# A minibinder for a Nonomuraea dioxygenase family protein

The starting design was a 91-residue helical minibinder, set against a 2,4'-dihydroxyacetophenone dioxygenase family protein from Nonomuraea. All structures and binding outcomes here were predicted by a model, and none was measured experimentally.

Target: MHSSAQEELYLTASKVPWVPQGDGIYFKPLRINRRAGSWINLLKVQRAGRVNRHRHLGPVEAYVLEGSWRYLERDWVAKAGDFVFEADNDIHTLEVVGDAEMITLFSIHGPFEYLDDRDNIIGTETADSKLDRYVRHCEQFGIELAPIIF

Starting binder: MSSSSPSDAALEARLERLTARYRRRKRRGRDASYLFLQILLVYLRIERIASVDEMFEYLVRRAPEARLGPAAQDRAYARILDEIARRRARR

Modelled complex:
């Protein structure tokens, strides 16, 4: 017997809401780990949408489920079935490519910081800020919290 | 004292049900952090504190150690649930 059972999660993802993040961006949290400062979500970004320039303080893994996107800073396009890994301190700007929205599974291991064009920090997202958005949404719509918060 | 209104009675009943679910899940060795947060939101509503902002401020003030690890988190949440129960019993 050990504590790993406390962190076990089985989830029917259709029962977790899409939470608006703004500017045609939505996330569906699958696991929010307050203790580690990490989270896993599906991200949905509208057609022609963008996740503005930001720096991840920890590594990021991604698996593309639908649509296509690129980082403006790279020369590849991620599309359904593709896997992406970015080391810590990577700076990127995500842009949806093609005629459809994208949906991608992201595993995020630390805060990320939105940057202006002079690299000043103008916003920060953390496991707690994602949790705050999720809880606010659930309270607004009368949705009970899912077993995704650690 | 307004805890006797039908709305207050419904919130009190929900608090009891959520707490029972929390304790069952902990007895089975499972993480129950999501239930604790739901309990805290209901409790704050009973106390007329109607903001998610207040939930995070409450956690920072009352349970800063909950980030140190699963055991510290469990102890902090158990302490807070005991405090809630004691305050409700004094009413």
């Amino acid at each position: 017997m050990h504590s790993s059972a406390q962190e076990e999660l089985y989830l029917t993802a259709s029962k977790v809401p899409w939470v608006p993040q703004g500017d045609g961006i939505y996330f569906k949290p699958l696991r929010i780990n307050r203790r580690a400062g990490s989270w896993i979500n599906l991200l949905k970004v509208q057609r022609a949408g963008r996740v503005n320039r930001h720096r991840h303080l920890g590594p990021v893994e991604a698996y593309v489920l639908e649509g296509s996107w690129r980082y403006l800073e790279r020369d590849w396009v991620a599309k359904a079935g593709d896997f992406v890994f970015e080391a810590d301190n990577d700076i990127h700007t995500l842009e949806v490519v093609g005629d459809a929205e994208m949906i991608t599974l992201f595993s995020i291991h630390g805060p990320f910081e939105y940057l202006d064009d002079r690299d000043n920090i103008i916003g920060t997202e953390t496991a707690d800020s994602k949790l705050d958005r999720y809880v606010r949404h659930c309270e607004q719509f009368g949705i009970e919290l899912a077993p995704i918060i650690f | 004292m307004s805890s006797s209104s039908p709305s207050d009675a419904a919130l009190e009943a929900r608090l009891e049900r959520l707490t029972a679910r929390y304790r069952r899940r902990k007895r089975r060795g499972r993480d129950a952090s999501y239930l604790f947060l739901q309990i805290l939101l209901v409790y704050l509503r009973i106390e007329r504190i109607a903001s998610v902002d207040e939930m995070f401020e409450y956690l920072v003030r009352r349970a800063p150690e909950a980030r140190l690890g699963p055991a510290a988190q469990d102890r902090a949440y158990a302490r807070i649930l005991d405090e809630i129960a004691r305050r409700r019993a004094r009413r």

Binder helix 2 lay along the target's C-terminal tail, L145 to F150, while helix 3 covered the target helix bearing L131, D132, V135 and R136. Helix 1 offered arginines to target E144, and the binder's loops and helix 4 reached target Q6, R34, R35 and D128. Each variant was made from the best design so far, its parent.

## The central helices and their flanks

Q38->L/L59->Q gave a large predicted loss. Binder Q38 had hydrogen-bonded to the backbone of target L145, which a leucine side chain cannot do, while L59 only grazed target R34. The variant had no reliable pose, so the missing bond was only a plausible cause.

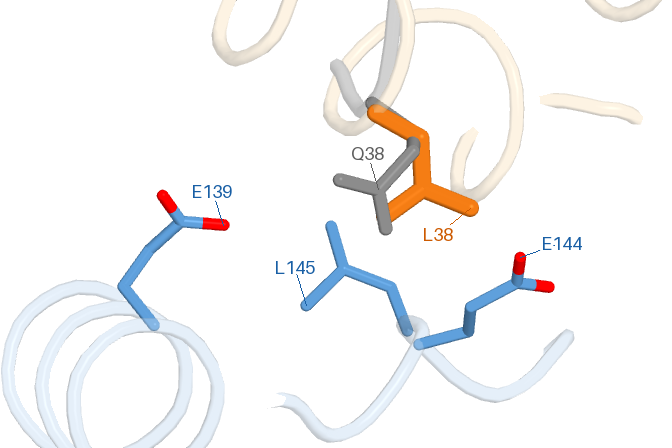
Q38->L near target E139, E144 and L145, overlaid on the parent's pose, with the old side chain gray, the new one orange and target residues blue. In every panel, a dashed line is a polar contact in that particular model; a bond that most other predictions lack is treated as absent in the text.

Y34->V/F56->N was expected to reduce affinity sharply. Binder Y34 had rested on target A146, P147 and I149, and F56 on L131 and D132. Removing both rings probably stripped away too much packing surface, and the binder could no longer be placed with confidence.

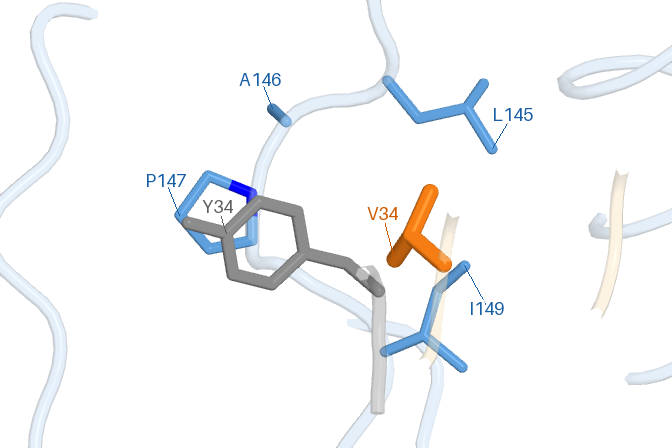
Y34->V beside target L145, A146, P147 and I149.

For R14->G/K26->R, the predicted loss was large, and the pose became uncertain. Binder R14 had formed a salt bridge with target E144, whereas K26 scarcely reached Q6. Glycine removed that charge and may also have loosened helix 1.

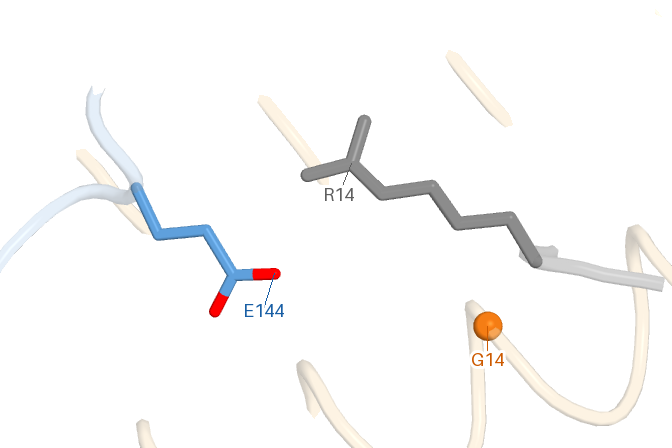
R14->G near target E144, overlaid on the parent's pose.

Q38->V/M55->L/F56->N also brought a large predicted loss, with no dependable pose. Valine could not supply the side-chain bond to target L145, and asparagine lacked the ring that had covered L131. Binder M55 had been only marginally in touch with target V135.

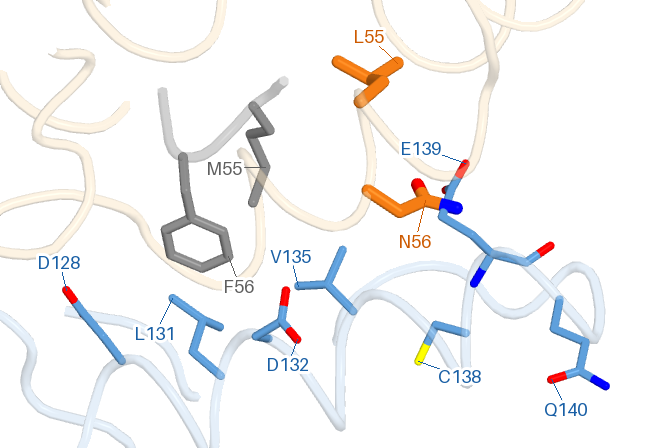
F56->N and M55->L around target L131, D132 and V135, overlaid on the parent's pose.

D31->I/L37->N was expected to weaken binding greatly. Binder D31 had lain against target Q6 and F150, bonding backbone to backbone with Q6 and pairing with R35. L37 had packed against target L131 and I149. Losing a charge in the loop and making a hydrophobic contact polar could each explain why no clear pose emerged.

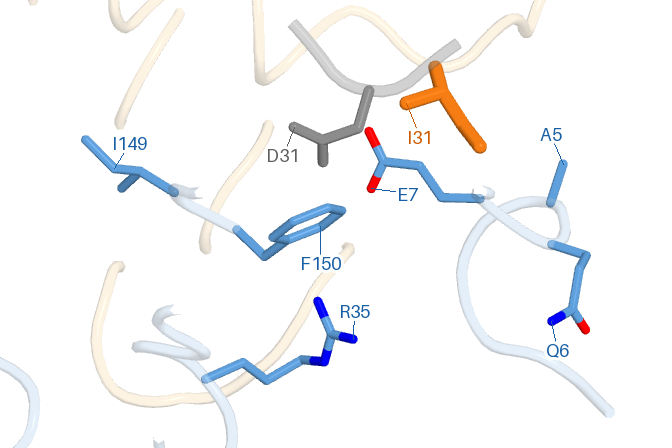
D31->I among target Q6, R35, I149 and F150.

With Y34->W/V52->D, predicted affinity fell steeply and the placement was unreliable. Binder V52 had sat against target V135 and R136, where aspartate would bring a charge onto a partly nonpolar surface. The bulkier ring may also have fitted the target's tail poorly.

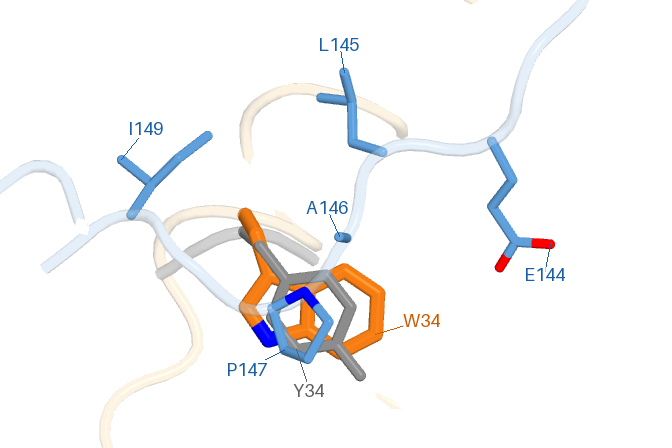
Y34->W beside target A146, P147 and I149.

Q38->N/F56->W produced a predicted gain and became the parent. The shorter amide kept both the backbone hydrogen bond and the packing at target L145. W56 covered target L131 and V135 and hydrogen-bonded to D132, a combination suited to an indole's broad face and NH group. Binder L37 gained contact with target L145 and V52 with E139, while L41 drew back from V135 and E139, and D53 no longer crowded the like-charged D132. Neither mutation was tested alone.

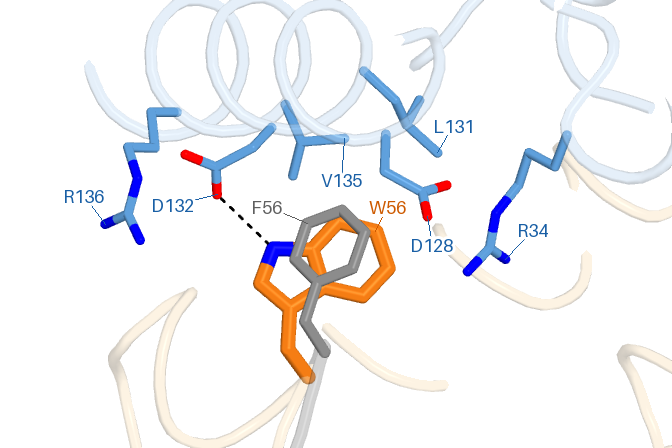
F56->W against target L131, D132 and V135.

L41->R/W56->H led to a large predicted loss and no trustworthy pose. Histidine can donate a hydrogen bond, but would cover less of target L131 and V135 than tryptophan had. Arginine added a long, charged chain where binder L41 had only brushed target V135, E139 and L145.

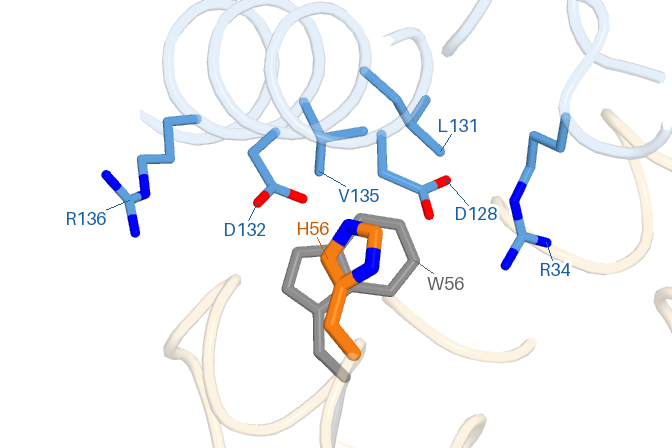
W56->H near target L131, D132 and V135.

## Along the target's tail and adjoining helix

D31->T/N38->P was expected to reduce affinity severely. In this parent, binder D31 leaned on target F150 and N38 bonded to the L145 backbone. Proline could not donate that bond and probably distorted helix 2, consistent with the lack of a settled pose.

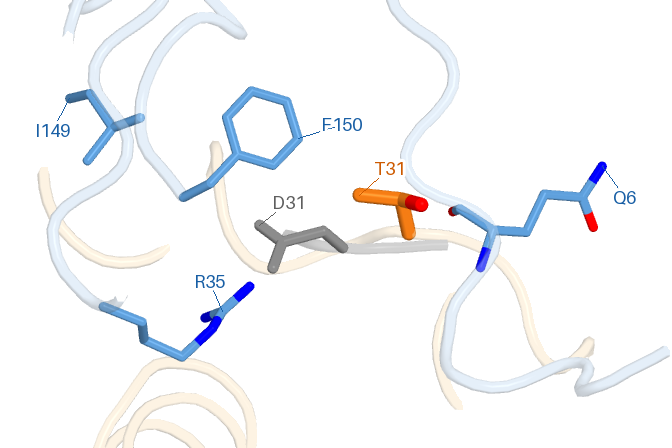
D31->T near target Q6, R35 and F150, overlaid on the parent's pose.

A large predicted loss followed Y34->F/L37->P, again without a credible pose. Phenylalanine retained the ring that had met target A146, P147 and I149. Proline seemed the likelier cause, since it interrupts helical hydrogen bonding and replaced a leucine packed against target L145 and I149.

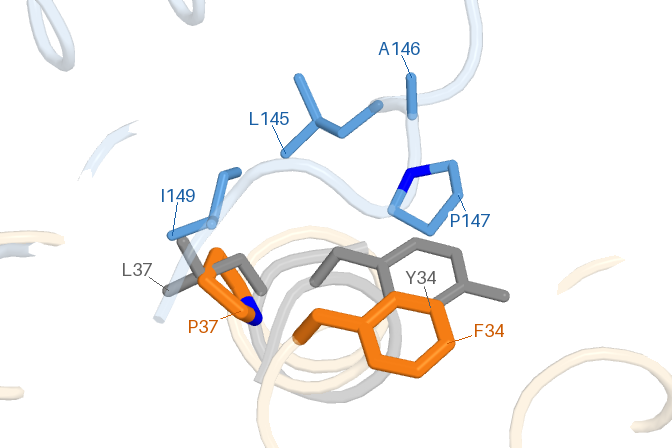
Y34->F and L37->P along target L145 to I149, overlaid on the parent's pose.

Y34->W/D53->W was expected to lower affinity markedly. Binder W34 still met target A146 and P147 but not I149, and W53 only skimmed R136, where aspartate had made a salt bridge. Binder L41 gained packing on target V135 and L145, but L37 lost L145 and V52 lost E139. Extra bulk apparently did not make up for the lost charge pair and packing.

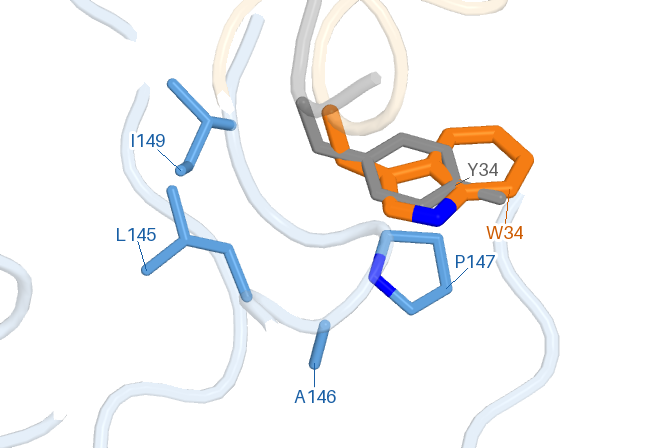
Y34->W beside target L145, A146, P147 and I149.

The predicted loss for D53->R/W56->N was likewise large. Binder R53 gave up the salt bridge to target R136, and N56 only grazed D128, abandoning the tryptophan's contacts with L131, D132 and V135. Binder R45 also lost a salt bridge to target E139. New contacts from L41 to target V135 and from Y77 to target R34 evidently did not compensate.

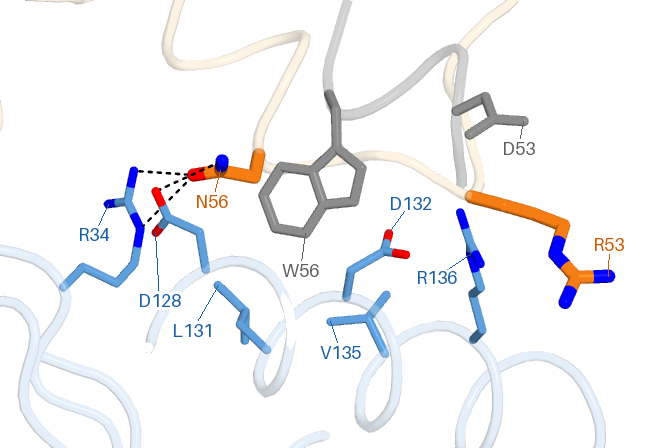
W56->N and D53->R facing target D128, L131, D132, V135 and R136.

## The loops and neighboring helices

L37->R/R67->S came with a large predicted loss and an unresolved pose. Arginine put a charge where leucine had met nonpolar target L145 and I149. Serine removed binder R67's closeness to the like-charged target R34, but also its salt bridge with D128.

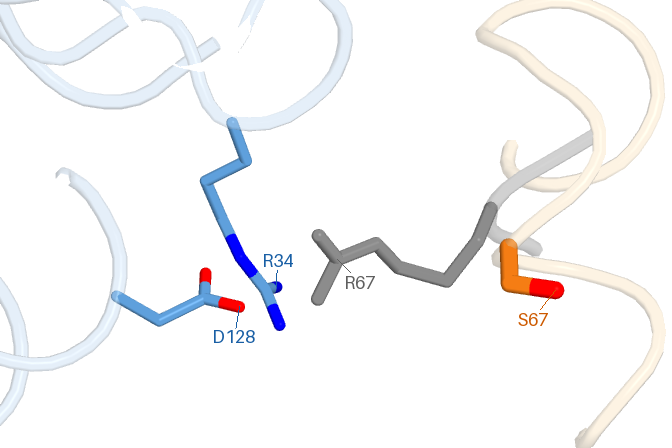
R67->S near target R34 and D128, overlaid on the parent's pose.

D31->T/Y77->L was expected to reduce affinity substantially. Threonine lost the contact with target F150, and neither residue at binder position 77 touched the target consistently. Binder L37 also parted from target I149, and P70 from R35, suggesting a shift beyond the mutated sites.

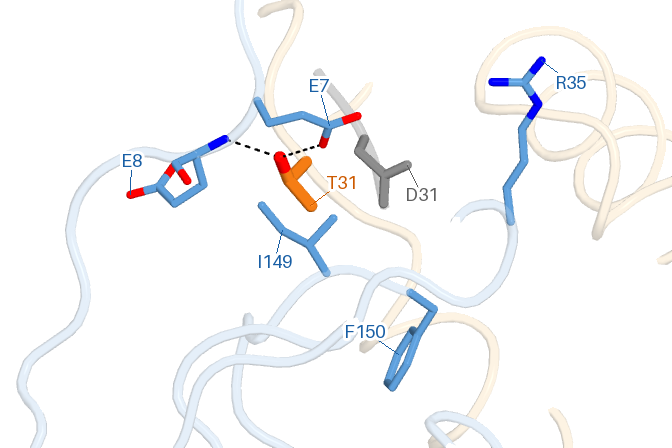
D31->T near target R35, I149 and F150.

S33->M/G69->S yielded a predicted gain and was carried forward. Binder S33 had hardly reached target I149, whereas the long, flexible methionine packed against both I149 and R34. S69 made no lasting contact where glycine had brushed target R35. The added packing was the likelier contributor, though it was not isolated.

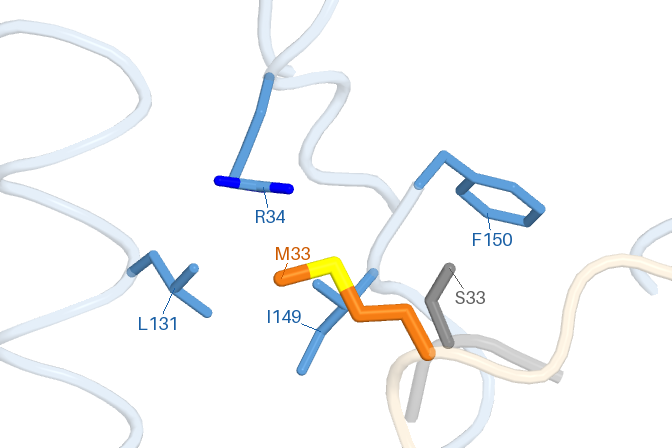
S33->M among target R34, L131, I149 and F150.

I49->L/L68->E/Y77->F was expected to enhance affinity and became the next parent. None of the new residues held a steady contact with the target, and only Y77 had previously come close, at target R34. Binder Q73 gained a hydrogen bond to target R35, but the contacts did not otherwise explain the result.

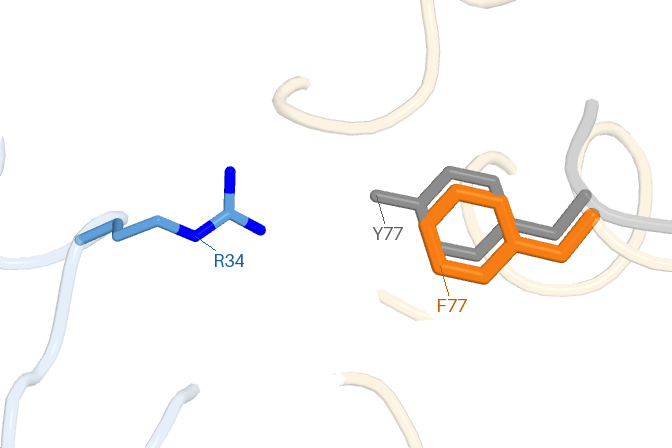
Y77->F near target R34.

G29->L/D31->E/Y34->L resulted in a large predicted loss, with no convincing pose. Binder G29 had skirted target A5 and Q6, D31 had engaged Q6 and F150, and Y34 had covered A146 and P147. Larger residues may have disturbed the loop, while leucine gave up the flat aromatic face.

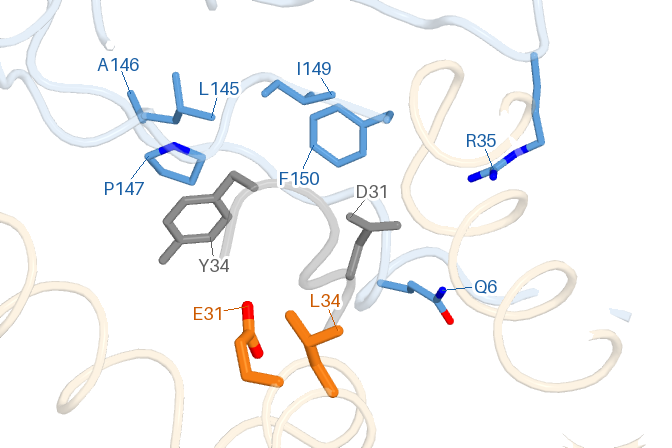
D31->E and Y34->L near target Q6, A146, P147 and F150, overlaid on the parent's pose.

D31->L/N38->Q/W56->E was expected to reduce affinity heavily, and its pose was uncertain. Glutamine at 38 had bonded to target L145 in the starting design, so the other mutations seemed more suspect. Leucine altered the loop against target Q6 and F150, and glutamate replaced the indole with a negative charge beside target D132.

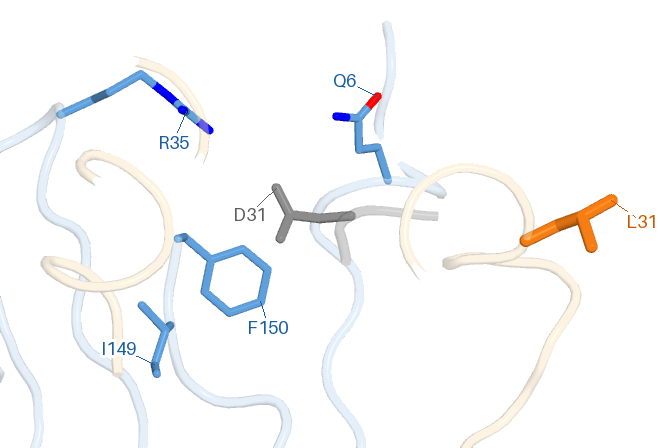
D31->L near target Q6, R35 and F150, overlaid on the parent's pose.

## The whole interface

The best design combined S33->M/Q38->N/I49->L/F56->W/L68->E/G69->S/Y77->F. It showed a large predicted gain over the start and a confidently modelled interface.

Final binder: MSSSSPSDAALEARLERLTARYRRRKRRGRDAMYLFLNILLVYLRIERLASVDEMWEYLVRRAPEARESPAAQDRAFARILDEIARRRARR

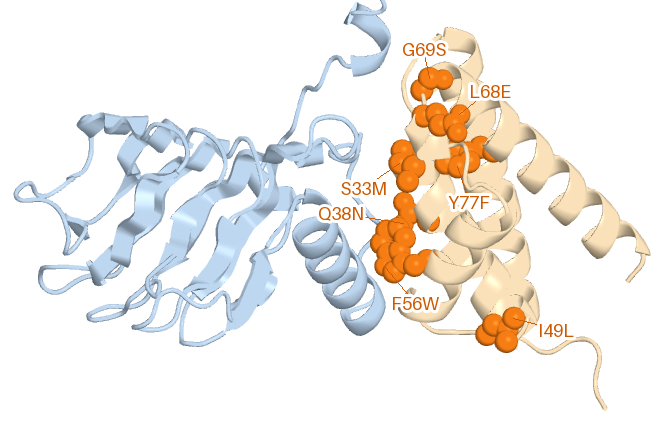
The final complex, with the target pale blue, the binder pale orange and side chains that differ from the start as orange spheres.

The predictions favored a nonpolar center with polar partners around it, although every variant combined mutations and single-position preferences remain inferences. Against the target's tail, they favored binder M33 on I149, Y34 on A146 and P147, L37 on L145 and I149, and an amide at 38 bonding to the L145 backbone. Against the target's helix, they favored W56 spanning L131, D132 and V135, with V52 alongside.

At the rim, the favored design paired binder R21, R45, D53 and R67 with target E144, E139, R136 and D128, respectively. Binder D31 lay against target Q6 and F150, and Q73 bonded to target R34 and R35. The predictions argued against proline in helix 2, polar or charged residues at 37 and 52, smaller polar residues at 56, and replacing Y34, D31 or D53.